# Stepwise mutation of a minibinder against RecQ-mediated genome instability protein 1

The target is RecQ-mediated genome instability protein 1 from Symbiodiniaceae, possibly a single domain of it.

Target sequence: MSASDAAARLVAVAGSLRLRPAWLDQQRDQIGSNLSVEQAADRLLQRLAVADLRDACDGSLPPHLDRLHDIRVEGQHLLQMLQKVDIANPSAPDDSVEGDFQDGLSEEVSRRQGGRQRPALLKVLLTDGIQAVCGIERRPIAALRQAIPGSKLVLGNRPLLRRGLLLLEPTNVEVA

Starting minibinder sequence: MKSEEKELYRQFKKILEKNNGDREKALREWFKLAFEQFKNDPAALFFALAMIQDFRELFEKELQ

Predicted structure:
Amino acid sequence: MSASDAAARLVAVAGSLRLRPAWLDQQRDQIGSNLSVEQAADRLLQRLAVADLRDACDGSLPPHLDRLHDIRVEGQHLLQMLQKVDIANPSAPDDSVEGDFQDGLSEEVSRRQGGRQRPALLKVLLTDGIQAVCGIERRPIAALRQAIPGSKLVLGNRPLLRRGLLLLEPTNVEVA
Amino acid sequence: MKSEEKELYRQFKKILEKNNGDREKALREWFKLAFEQFKNDPAALFFALAMIQDFRELFEKELQ
């Protein structure tokens, strides 16, 4: 990633970025002053990418998201993935559970080798450093499929929040 | 507070008024201007980021 890309991305999230002063001071001391502004921005973003946001950030999301309903989340937010689960295709179903769920589920899972697996549906847990929020993709989102726990993502484009749950579209999430 | 810091704070207050008190929009606009203004001083990036945090603290105290 070039220095100009890093500076542009830092500007894009700067309104919502709440860096902890102690963490920022530490980065300044370690990065030093021998770099251009663009290079320093690149280095800071690299350090954020490997940082735990719970150490680096004072949060940017509206407080108590789990209690909010039917709102749009404004702005861009740097978030960290904490968990990712495919809820459409559980990885290890218990074969001893033979219940009456023979309709859609058994058709997808119990099909031997010719069965049709349901498209993945990801449920994610994201943090801004202070709180965590659960999100569910409404359509496949490449950034969420690429991410692993610890990955940094940018939430934007006014995602819908309902009953404390982010309902995510592909335009809402980008790789940081 | 140095004269440079006083001027940056003054700019922030003007941008905040221009944006009808919208702190997030004002901070984003202010940061973009500060970043462009200080392109020839790499240490100014960290100064601008710290100023944004100070502005939030000062602004919150004024609204109590």

All structures and effects on binding described here are computed predictions, and none is a laboratory measurement.

Step 1. The binder with Glu60 to Pro, in helix 3, is predicted to be about as strong a hit as the starting design. The starting design has no reliable placement on the target, and in the variant Pro60 makes no consistent contact with it. Proline usually disturbs a helix, but there is no established interface here for it to spoil. The starting design remains the best design so far.

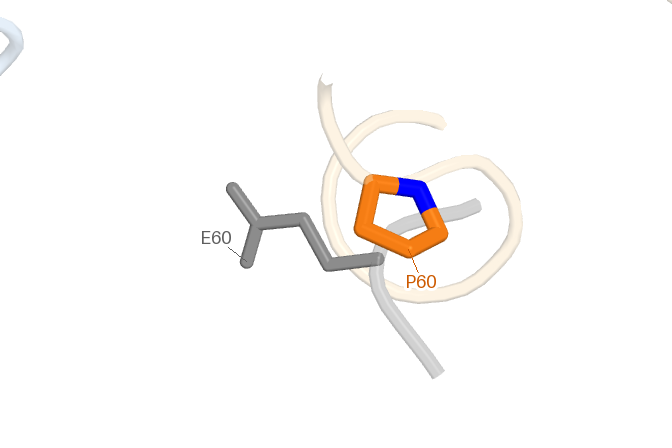
Binder mutation Glu60 to Pro, with the old binder laid onto the new pose, the old side chain gray and the new one orange; target residues, blue in these close-ups, are too distant to be drawn here. Dashes in these pictures mark polar contacts in a single prediction; the discussion ignores those that don't recur across predictions.

Step 2. When Glu24 to Gln, Phe31 to Leu, Ala43 to Asp and Leu63 to Gln are modeled together, the complex is stabilized. The binder now takes up a defined position. From helix 2, Gln24 rests against target Gly15 and Leu31 against target Ala14. From helix 3, Asp43 grazes target Arg28 and Ser33, while Gln63 finds no regular partner. A smaller residue at 31 may let helix 2 settle against the target's small side chains, but no single mutation can be credited. All four are carried forward.

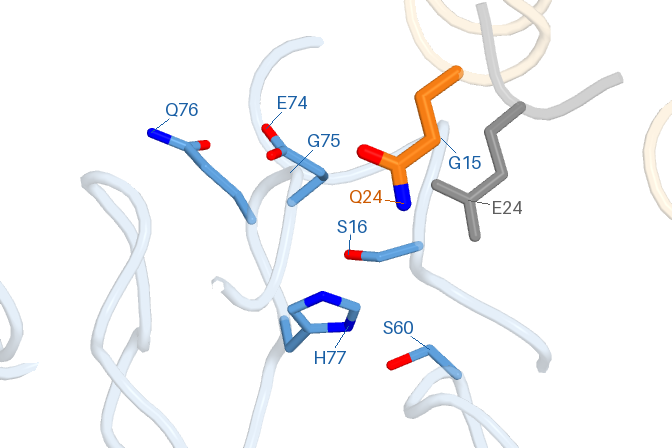
Binder mutation Glu24 to Gln, with target Gly15, Ser16, Gly75 and Gln76 among the residues drawn.

Step 3. For the Lys39 to Ile variant, the predicted strength of binding shrinks sharply. Lys39, in the binder loop between helices 2 and 3, forms a main-chain hydrogen bond with target Val37, whereas the variant cannot be placed reliably. Isoleucine has the same backbone groups, so the contact alone does not explain the loss. Its branched side chain may disfavor the shape the loop needs. Lys39 stays.

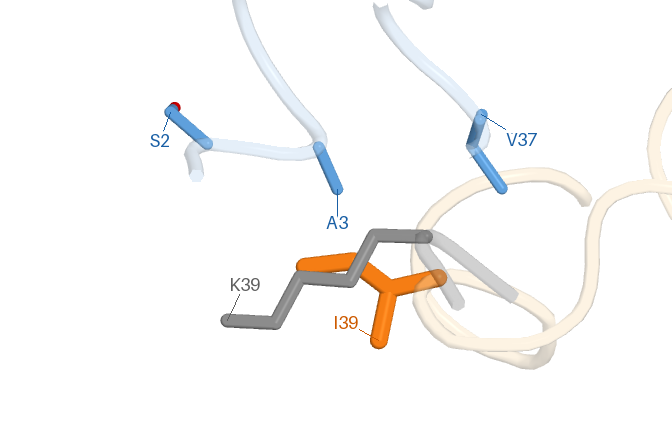
Binder mutation Lys39 to Ile, with target Ser2, Ala3 and Val37.

Step 4. Arg56 to Leu probably brings a loss in predicted affinity. From helix 3, Arg56 hydrogen-bonds to the backbone of target Ala14 and Gly15 and lies against target Arg18, despite their shared positive charge. Leucine removes that repulsion but cannot form side-chain hydrogen bonds, and the binder's position becomes uncertain. This suggests that the site prefers a polar side chain. The mutation is dropped.

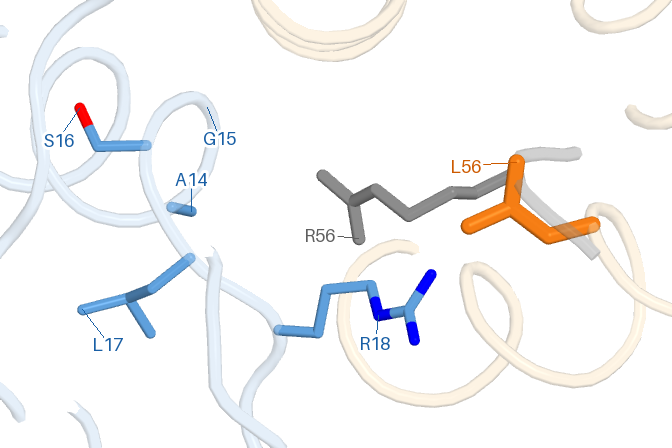
Binder mutation Arg56 to Leu, with target Ala14, Gly15, Ser16, Leu17 and Arg18.

Step 5. The binder with Leu27 to Thr and Asp41 to Pro is predicted to be a weaker hit than the best design so far. Leu27 in helix 2 sits against target Gly15, and Asp41 in the loop only brushes target Val37. The variant has no well-defined binding mode. Threonine may be too polar for the first contact, or proline may constrain the loop, and the two effects cannot be separated. Neither mutation is kept.

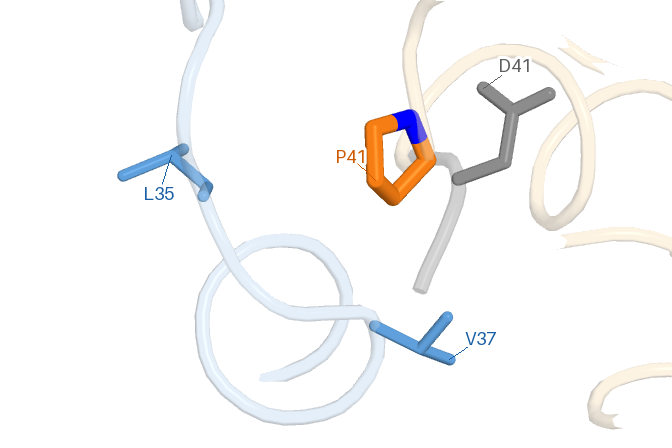
Binder mutation Asp41 to Pro, with target Leu35 and Val37.

Step 6. Modeling Phe47 to Asp gives a more stable complex. Phe47 in helix 3 has no lasting contact with the target, whereas Asp47 forms a salt bridge with target Arg28. Binder Asp43 also gains a backbone hydrogen bond to that arginine, although binder Lys32 loses contact with target Val11. The gain plausibly comes from replacing an unused hydrophobic ring with a charge that complements the target. Asp47 is carried forward.

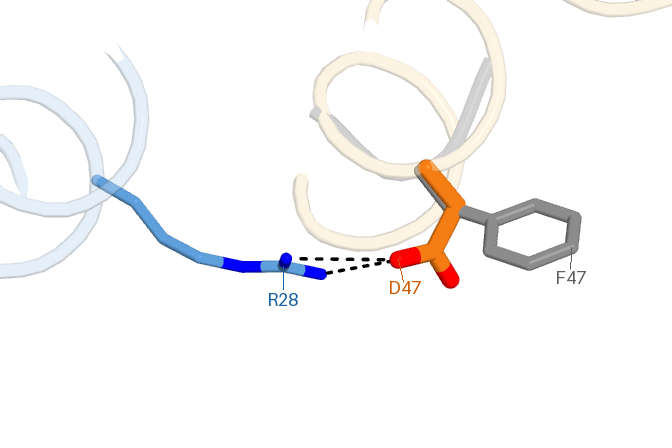
Binder mutation Phe47 to Asp, with target Arg28.

Step 7. For the variant combining Phe38 to Leu, Lys39 to Arg, Leu45 to Tyr and Phe46 to Leu, the computed strength of binding falls steeply. In the loop, Phe38 skims target Val37 and Lys39 bonds to its backbone. In helix 3, Leu45 fits among target Leu10, Val37, Ala40 and Ala41, and Phe46 lies against target Leu24, Gln27, Arg28, Ile31 and Leu44. No dependable placement survives. The two well-packed helix positions are the likeliest causes, though this step cannot apportion the loss. All four mutations are discarded.

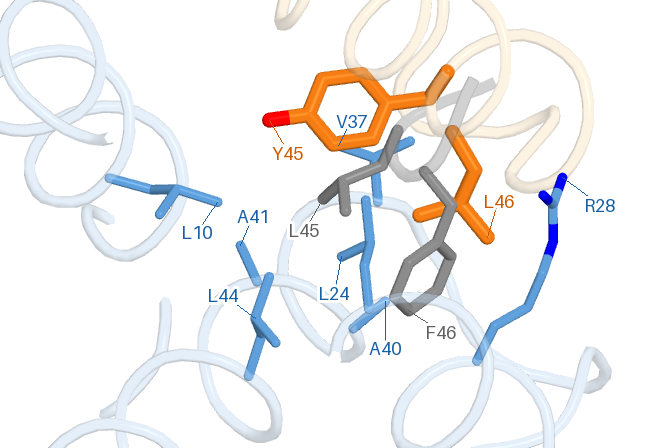
Binder mutations Phe46 to Leu and Leu45 to Tyr, laid onto the earlier design's pose, with target Leu10, Leu24, Arg28, Val37, Ala40, Ala41 and Leu44.

Step 8. Leu45 to Tyr on its own most likely causes a large loss in predicted affinity. Leucine suits the hydrophobic pocket formed by target Leu10, Val37, Ala40 and Ala41, and with tyrosine the binder no longer settles on the target. The ring is probably too large, and its hydroxyl would be poorly accommodated among nonpolar side chains. This mutation is enough to produce a loss like that of step 7, without clearing the other three. Leu45 stays.

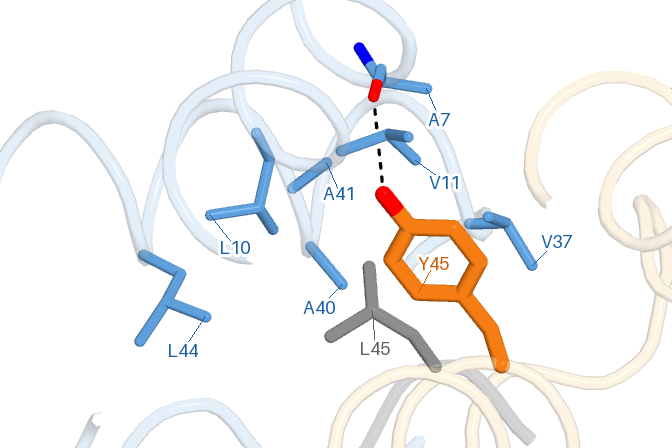
Binder mutation Leu45 to Tyr, with target Ala7, Leu10, Val11, Val37, Ala40, Ala41 and Leu44.

Step 9. The binder with Leu45 to Asn and Leu49 to Tyr is predicted to be a much weaker hit than the best design so far. Leu49, a helical turn beyond Leu45, contacts target Leu24, and the variant has no trustworthy placement. Asparagine would put a polar amide in the Leu45 pocket, while tyrosine may crowd the neighboring surface. Either could be responsible, and both leucines are retained.

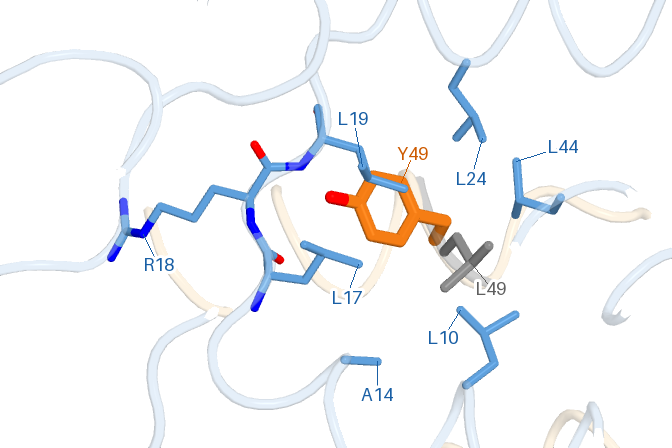
Binder mutation Leu49 to Tyr, laid onto the earlier design's pose, with target Leu10, Ala14, Leu19, Leu24 and Leu44 among the residues drawn.

Step 10. When Gln24 to Glu is modeled, the stability of the complex is essentially unaffected. Gln24 contacts target Gly15, Ser16 and Gly75 and hydrogen-bonds to the backbone of target Gln76, while Glu24 keeps only the Gly15 contact. Binder Lys32 regains target Val11, but binder Leu27, Phe35 and Phe46 lose target Gly15, Leu10 and Leu44, respectively. These contacts appear dispensable, and the reversal suggests that Gln24 was not the main source of the gain in step 2. The best design so far keeps Gln24.

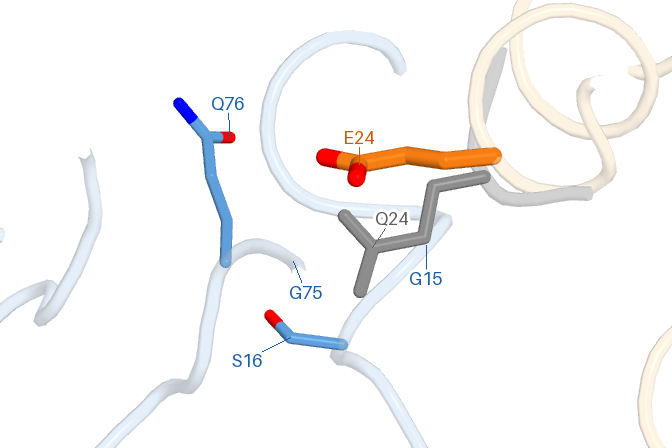
Binder mutation Gln24 to Glu, with target Gly15, Ser16, Gly75 and Gln76.

Step 11. For the Leu49 to Lys variant, binding is expected to weaken greatly. The contact between binder Leu49 and target Leu24 gives way to an unresolved binding mode. Lysine probably brings a charge into a nonpolar part of the interface, where shedding water is costly. A position with few contacts can thus still be sensitive, and Leu49 stays.

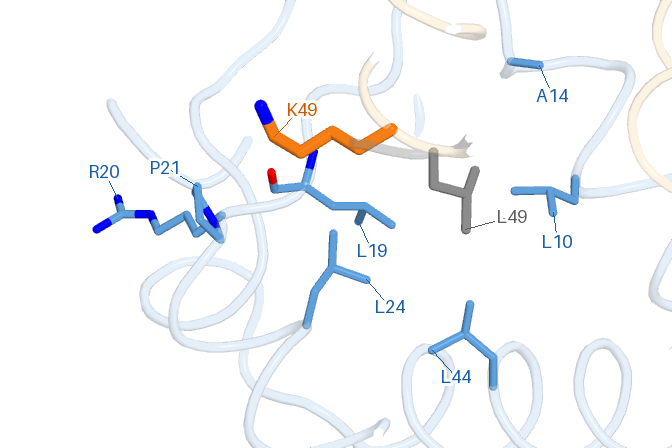
Binder mutation Leu49 to Lys, with target Leu10, Ala14, Leu19, Leu24 and Leu44 among the residues drawn.

Step 12. Phe35 to Ile together with Phe46 to Gln probably means a large loss in predicted affinity. Phe35 in helix 2 covers target Leu10, Val11 and Val37, and Phe46 spans the patch around target Leu24 and Ile31. Without these rings the binder cannot be positioned with confidence. Isoleucine offers less hydrophobic surface and glutamine is polar, so either may contribute. Both phenylalanines are retained.

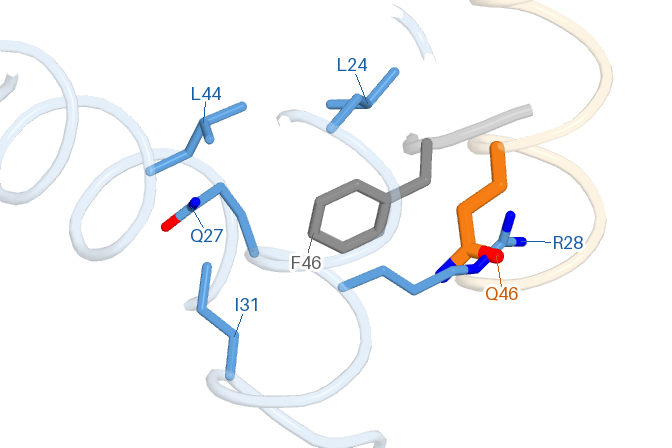
Binder mutation Phe46 to Gln, laid onto the earlier design's pose, with target Leu24, Gln27, Arg28, Ile31 and Leu44.

Step 13. The binder with Pro42 to Ala is predicted to be a stronger hit than the best design so far. At the start of helix 3, both residues lie against target Ser33 and Leu35, but alanine adds a main-chain hydrogen bond with Leu35. Proline lacks a backbone NH, so restoring this donor is a likely explanation. The gain comes even though binder Asp43 loses its backbone bond to target Arg28 and binder Phe46 loses target Leu44. Ala42 is carried forward.

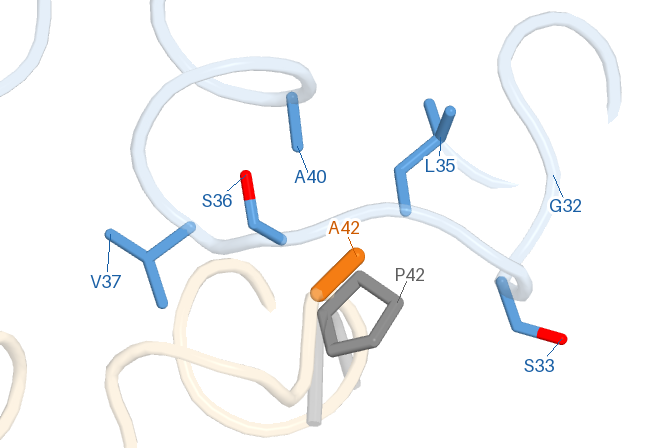
Binder mutation Pro42 to Ala, with target Gly32, Ser33, Leu35, Ser36, Val37 and Ala40.

Step 14. With Leu31 to Phe and Arg56 to Thr, the modeled complex is destabilized. Phe31 extends the leucine's contact with target Val11 to Leu10 and Ala14. Thr56 still touches target Arg18 but lacks the arginine's hydrogen bonds to the backbone of target Ala14, Gly15 and Leu17. Elsewhere some contacts form, while binder Arg28 leaves target Val11 and Ala12 and binder Gln24 leaves target Ser16. The ring may displace helix 2, or threonine may be too short to reach a bonding partner. Neither mutation is kept.

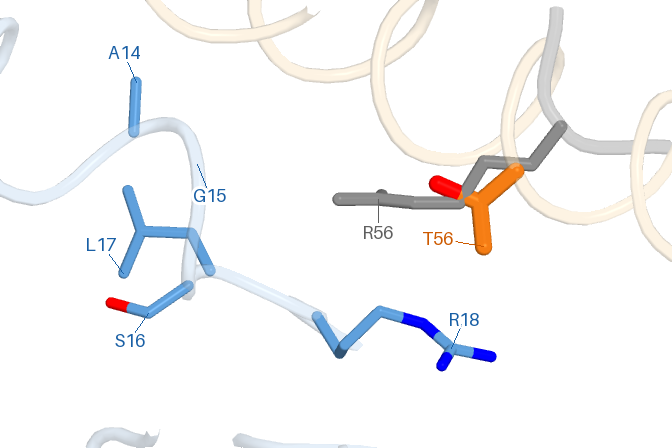
Binder mutation Arg56 to Thr, with target Ala14, Gly15, Ser16, Leu17 and Arg18.

Step 15. For Phe46 to Leu alone, the predicted strength of binding drops markedly. Phe46 lies across target Leu24, Gln27, Arg28 and Ile31, and the leucine variant has no secure placement. Since leucine is also hydrophobic, the site seems to require the size and flat shape of the ring. Step 7 therefore contained at least two mutations that are damaging on their own. Phe46 stays.

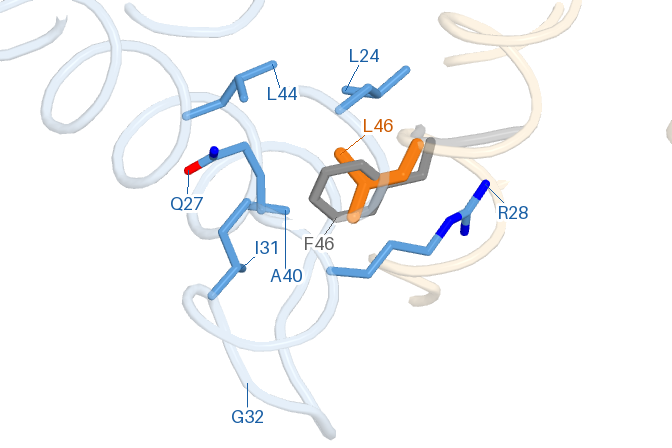
Binder mutation Phe46 to Leu, with target Leu24, Gln27, Arg28 and Ile31 among the residues drawn.

Step 16. The combination of Leu31 to Trp, Lys39 to Trp, Ala42 to Thr and Phe46 to Tyr points to a large loss in predicted affinity. Beforehand, these binder positions touch target Val11, the Val37 backbone, the loop at Ser33 and Leu35, and the patch around Ile31, respectively. Afterward, the binder's position is undetermined. Every replacement is larger than the residue it succeeds, so crowding is plausible, but no one mutation can be blamed. None is carried forward.

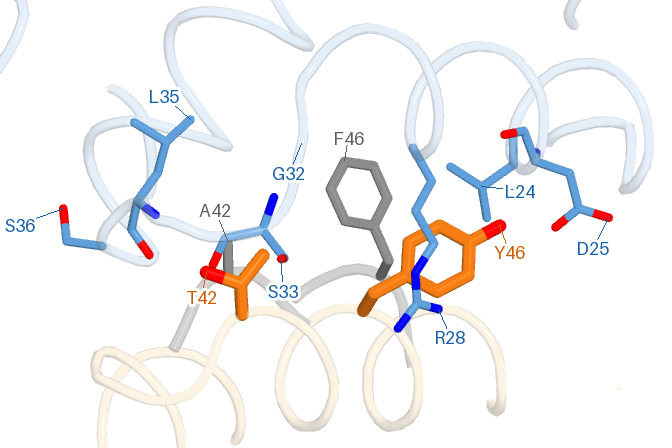
Binder mutations Ala42 to Thr and Phe46 to Tyr, laid onto the earlier design's pose, with target Leu24, Arg28, Ser33 and Leu35 among the residues drawn.

Step 17. The binder with Leu27 to Val is predicted to be a stronger hit than the best design so far. Leu27 by now only grazes target Gly15, whereas valine packs against it. Binder Gln24 trades its contact with target Ser16 for one with Gln76 and takes over from binder Arg56 in bonding to the Gly15 backbone. Binder Asp43 recovers its backbone bond to target Arg28. A compact nonpolar side chain may let helix 2 sit closer to the glycine. Val27 is kept.

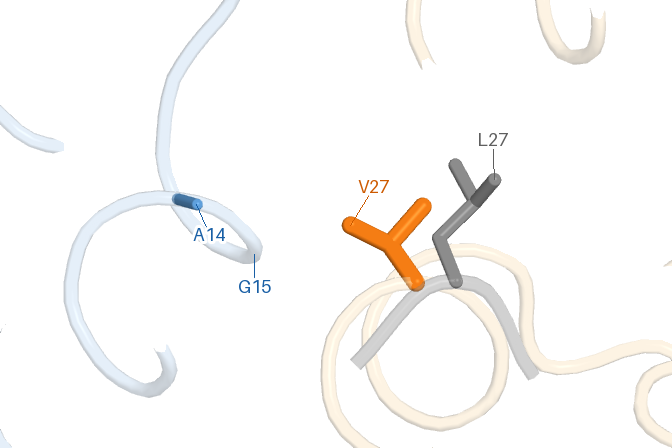
Binder mutation Leu27 to Val, with target Ala14 and Gly15.

Step 18. When Leu31 to Phe is modeled alone, the complex is strongly destabilized. Phe31 presses against target Val11 and Ala14, which leucine now only brushes, and binder Val27, Asn40 and Gln53 gain contacts too. However, binder Phe35 loses target Leu10, and binder Asp43 loses its backbone bond to target Arg28. The contacts do not readily account for so large a loss. The ring may shift the binder unfavorably, which would agree with steps 2 and 14. Leu31 stays.

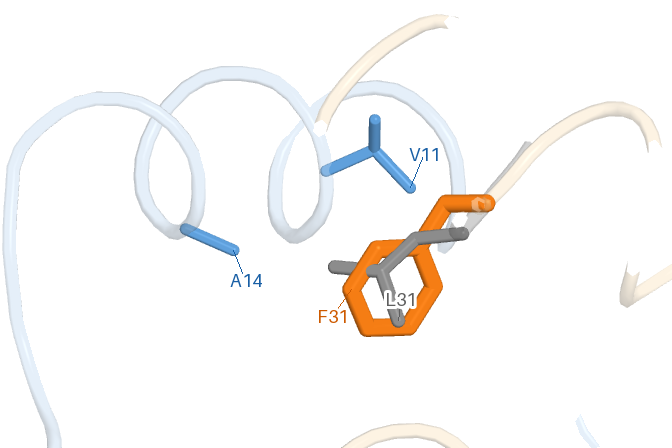
Binder mutation Leu31 to Phe, with target Val11 and Ala14.

Step 19. For the variant with Gln53 to Ile and Arg56 to Gln, the predicted strength of binding grows. In helix 3, Gln53 rests on target Arg18, whereas Ile53 makes a hydrophobic contact with target Leu19. Gln56 gives up the arginine's bond to the backbone of target Leu17, but hydrogen-bonds to target Arg18 without charge repulsion. Binder Val27 reaches target Ala14 and binder Arg28 bonds to the backbone of target Ala12, although binder Arg23 now approaches the like-charged target Arg18. Both mutations make chemical sense, and both are kept, but their contributions are not separated.

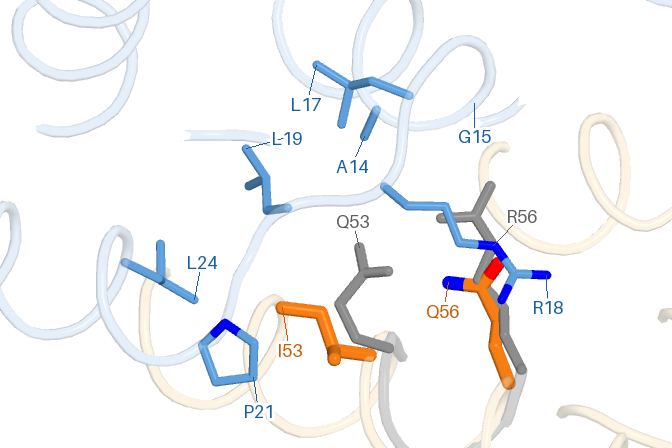
Binder mutations Arg56 to Gln and Gln53 to Ile, with target Arg18 and Leu19 among the residues drawn.

The design from step 19 is the best overall. It is predicted to bind far better than the starting design, with a confidently modeled interface.

Final sequence: MKSEEKELYRQFKKILEKNNGDRQKAVREWLKLAFEQFKNDADALFDALAMIIDFQELFEKEQQ

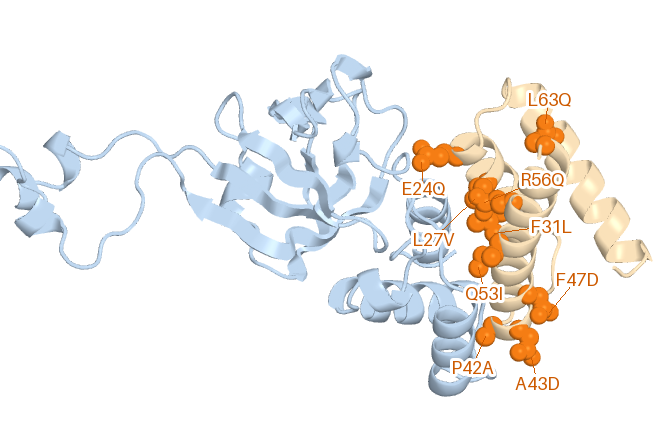
The final complex, with the target pale blue, the binder pale orange and side chains that differ from the start shown as orange spheres.

The predictions favor a binder built around closely fitted hydrophobic residues in helix 3. Binder Leu45 fills the pocket of target Leu10, Val37, Ala40 and Ala41, binder Phe46 covers target Leu24, Gln27, Arg28 and Ile31, and binder Leu49 adjoins target Leu24. Binder Phe35 and Ile53 extend this surface to target Val11 and Leu19, although neither was varied alone. Where helix 2 faces target Val11, Ala14 and Gly15, modest nonpolar side chains are preferred, namely valine at binder position 27 and leucine at 31.

Around this core, the predictions favor polar partners for the target's arginines. Binder Asp43 and Asp47 form salt bridges with target Arg28, while binder Gln56 and Glu60 meet target Arg18 with a hydrogen bond and a salt bridge. Binder Arg28 hydrogen-bonds to target Ala12, Ser16 and Gln76. Binder position 42 does better with alanine, whose backbone can bond to target Leu35, than with proline, and position 24 accepts either glutamine or glutamate.

The changes to avoid, according to the predictions, are an aromatic ring at binder position 31 or 45, a smaller side chain at 46, a positive charge at 49, isoleucine at 39 and leucine at 56. Additional contacts do not by themselves improve predicted binding, and at this target the size and polarity of each side chain appear to matter more.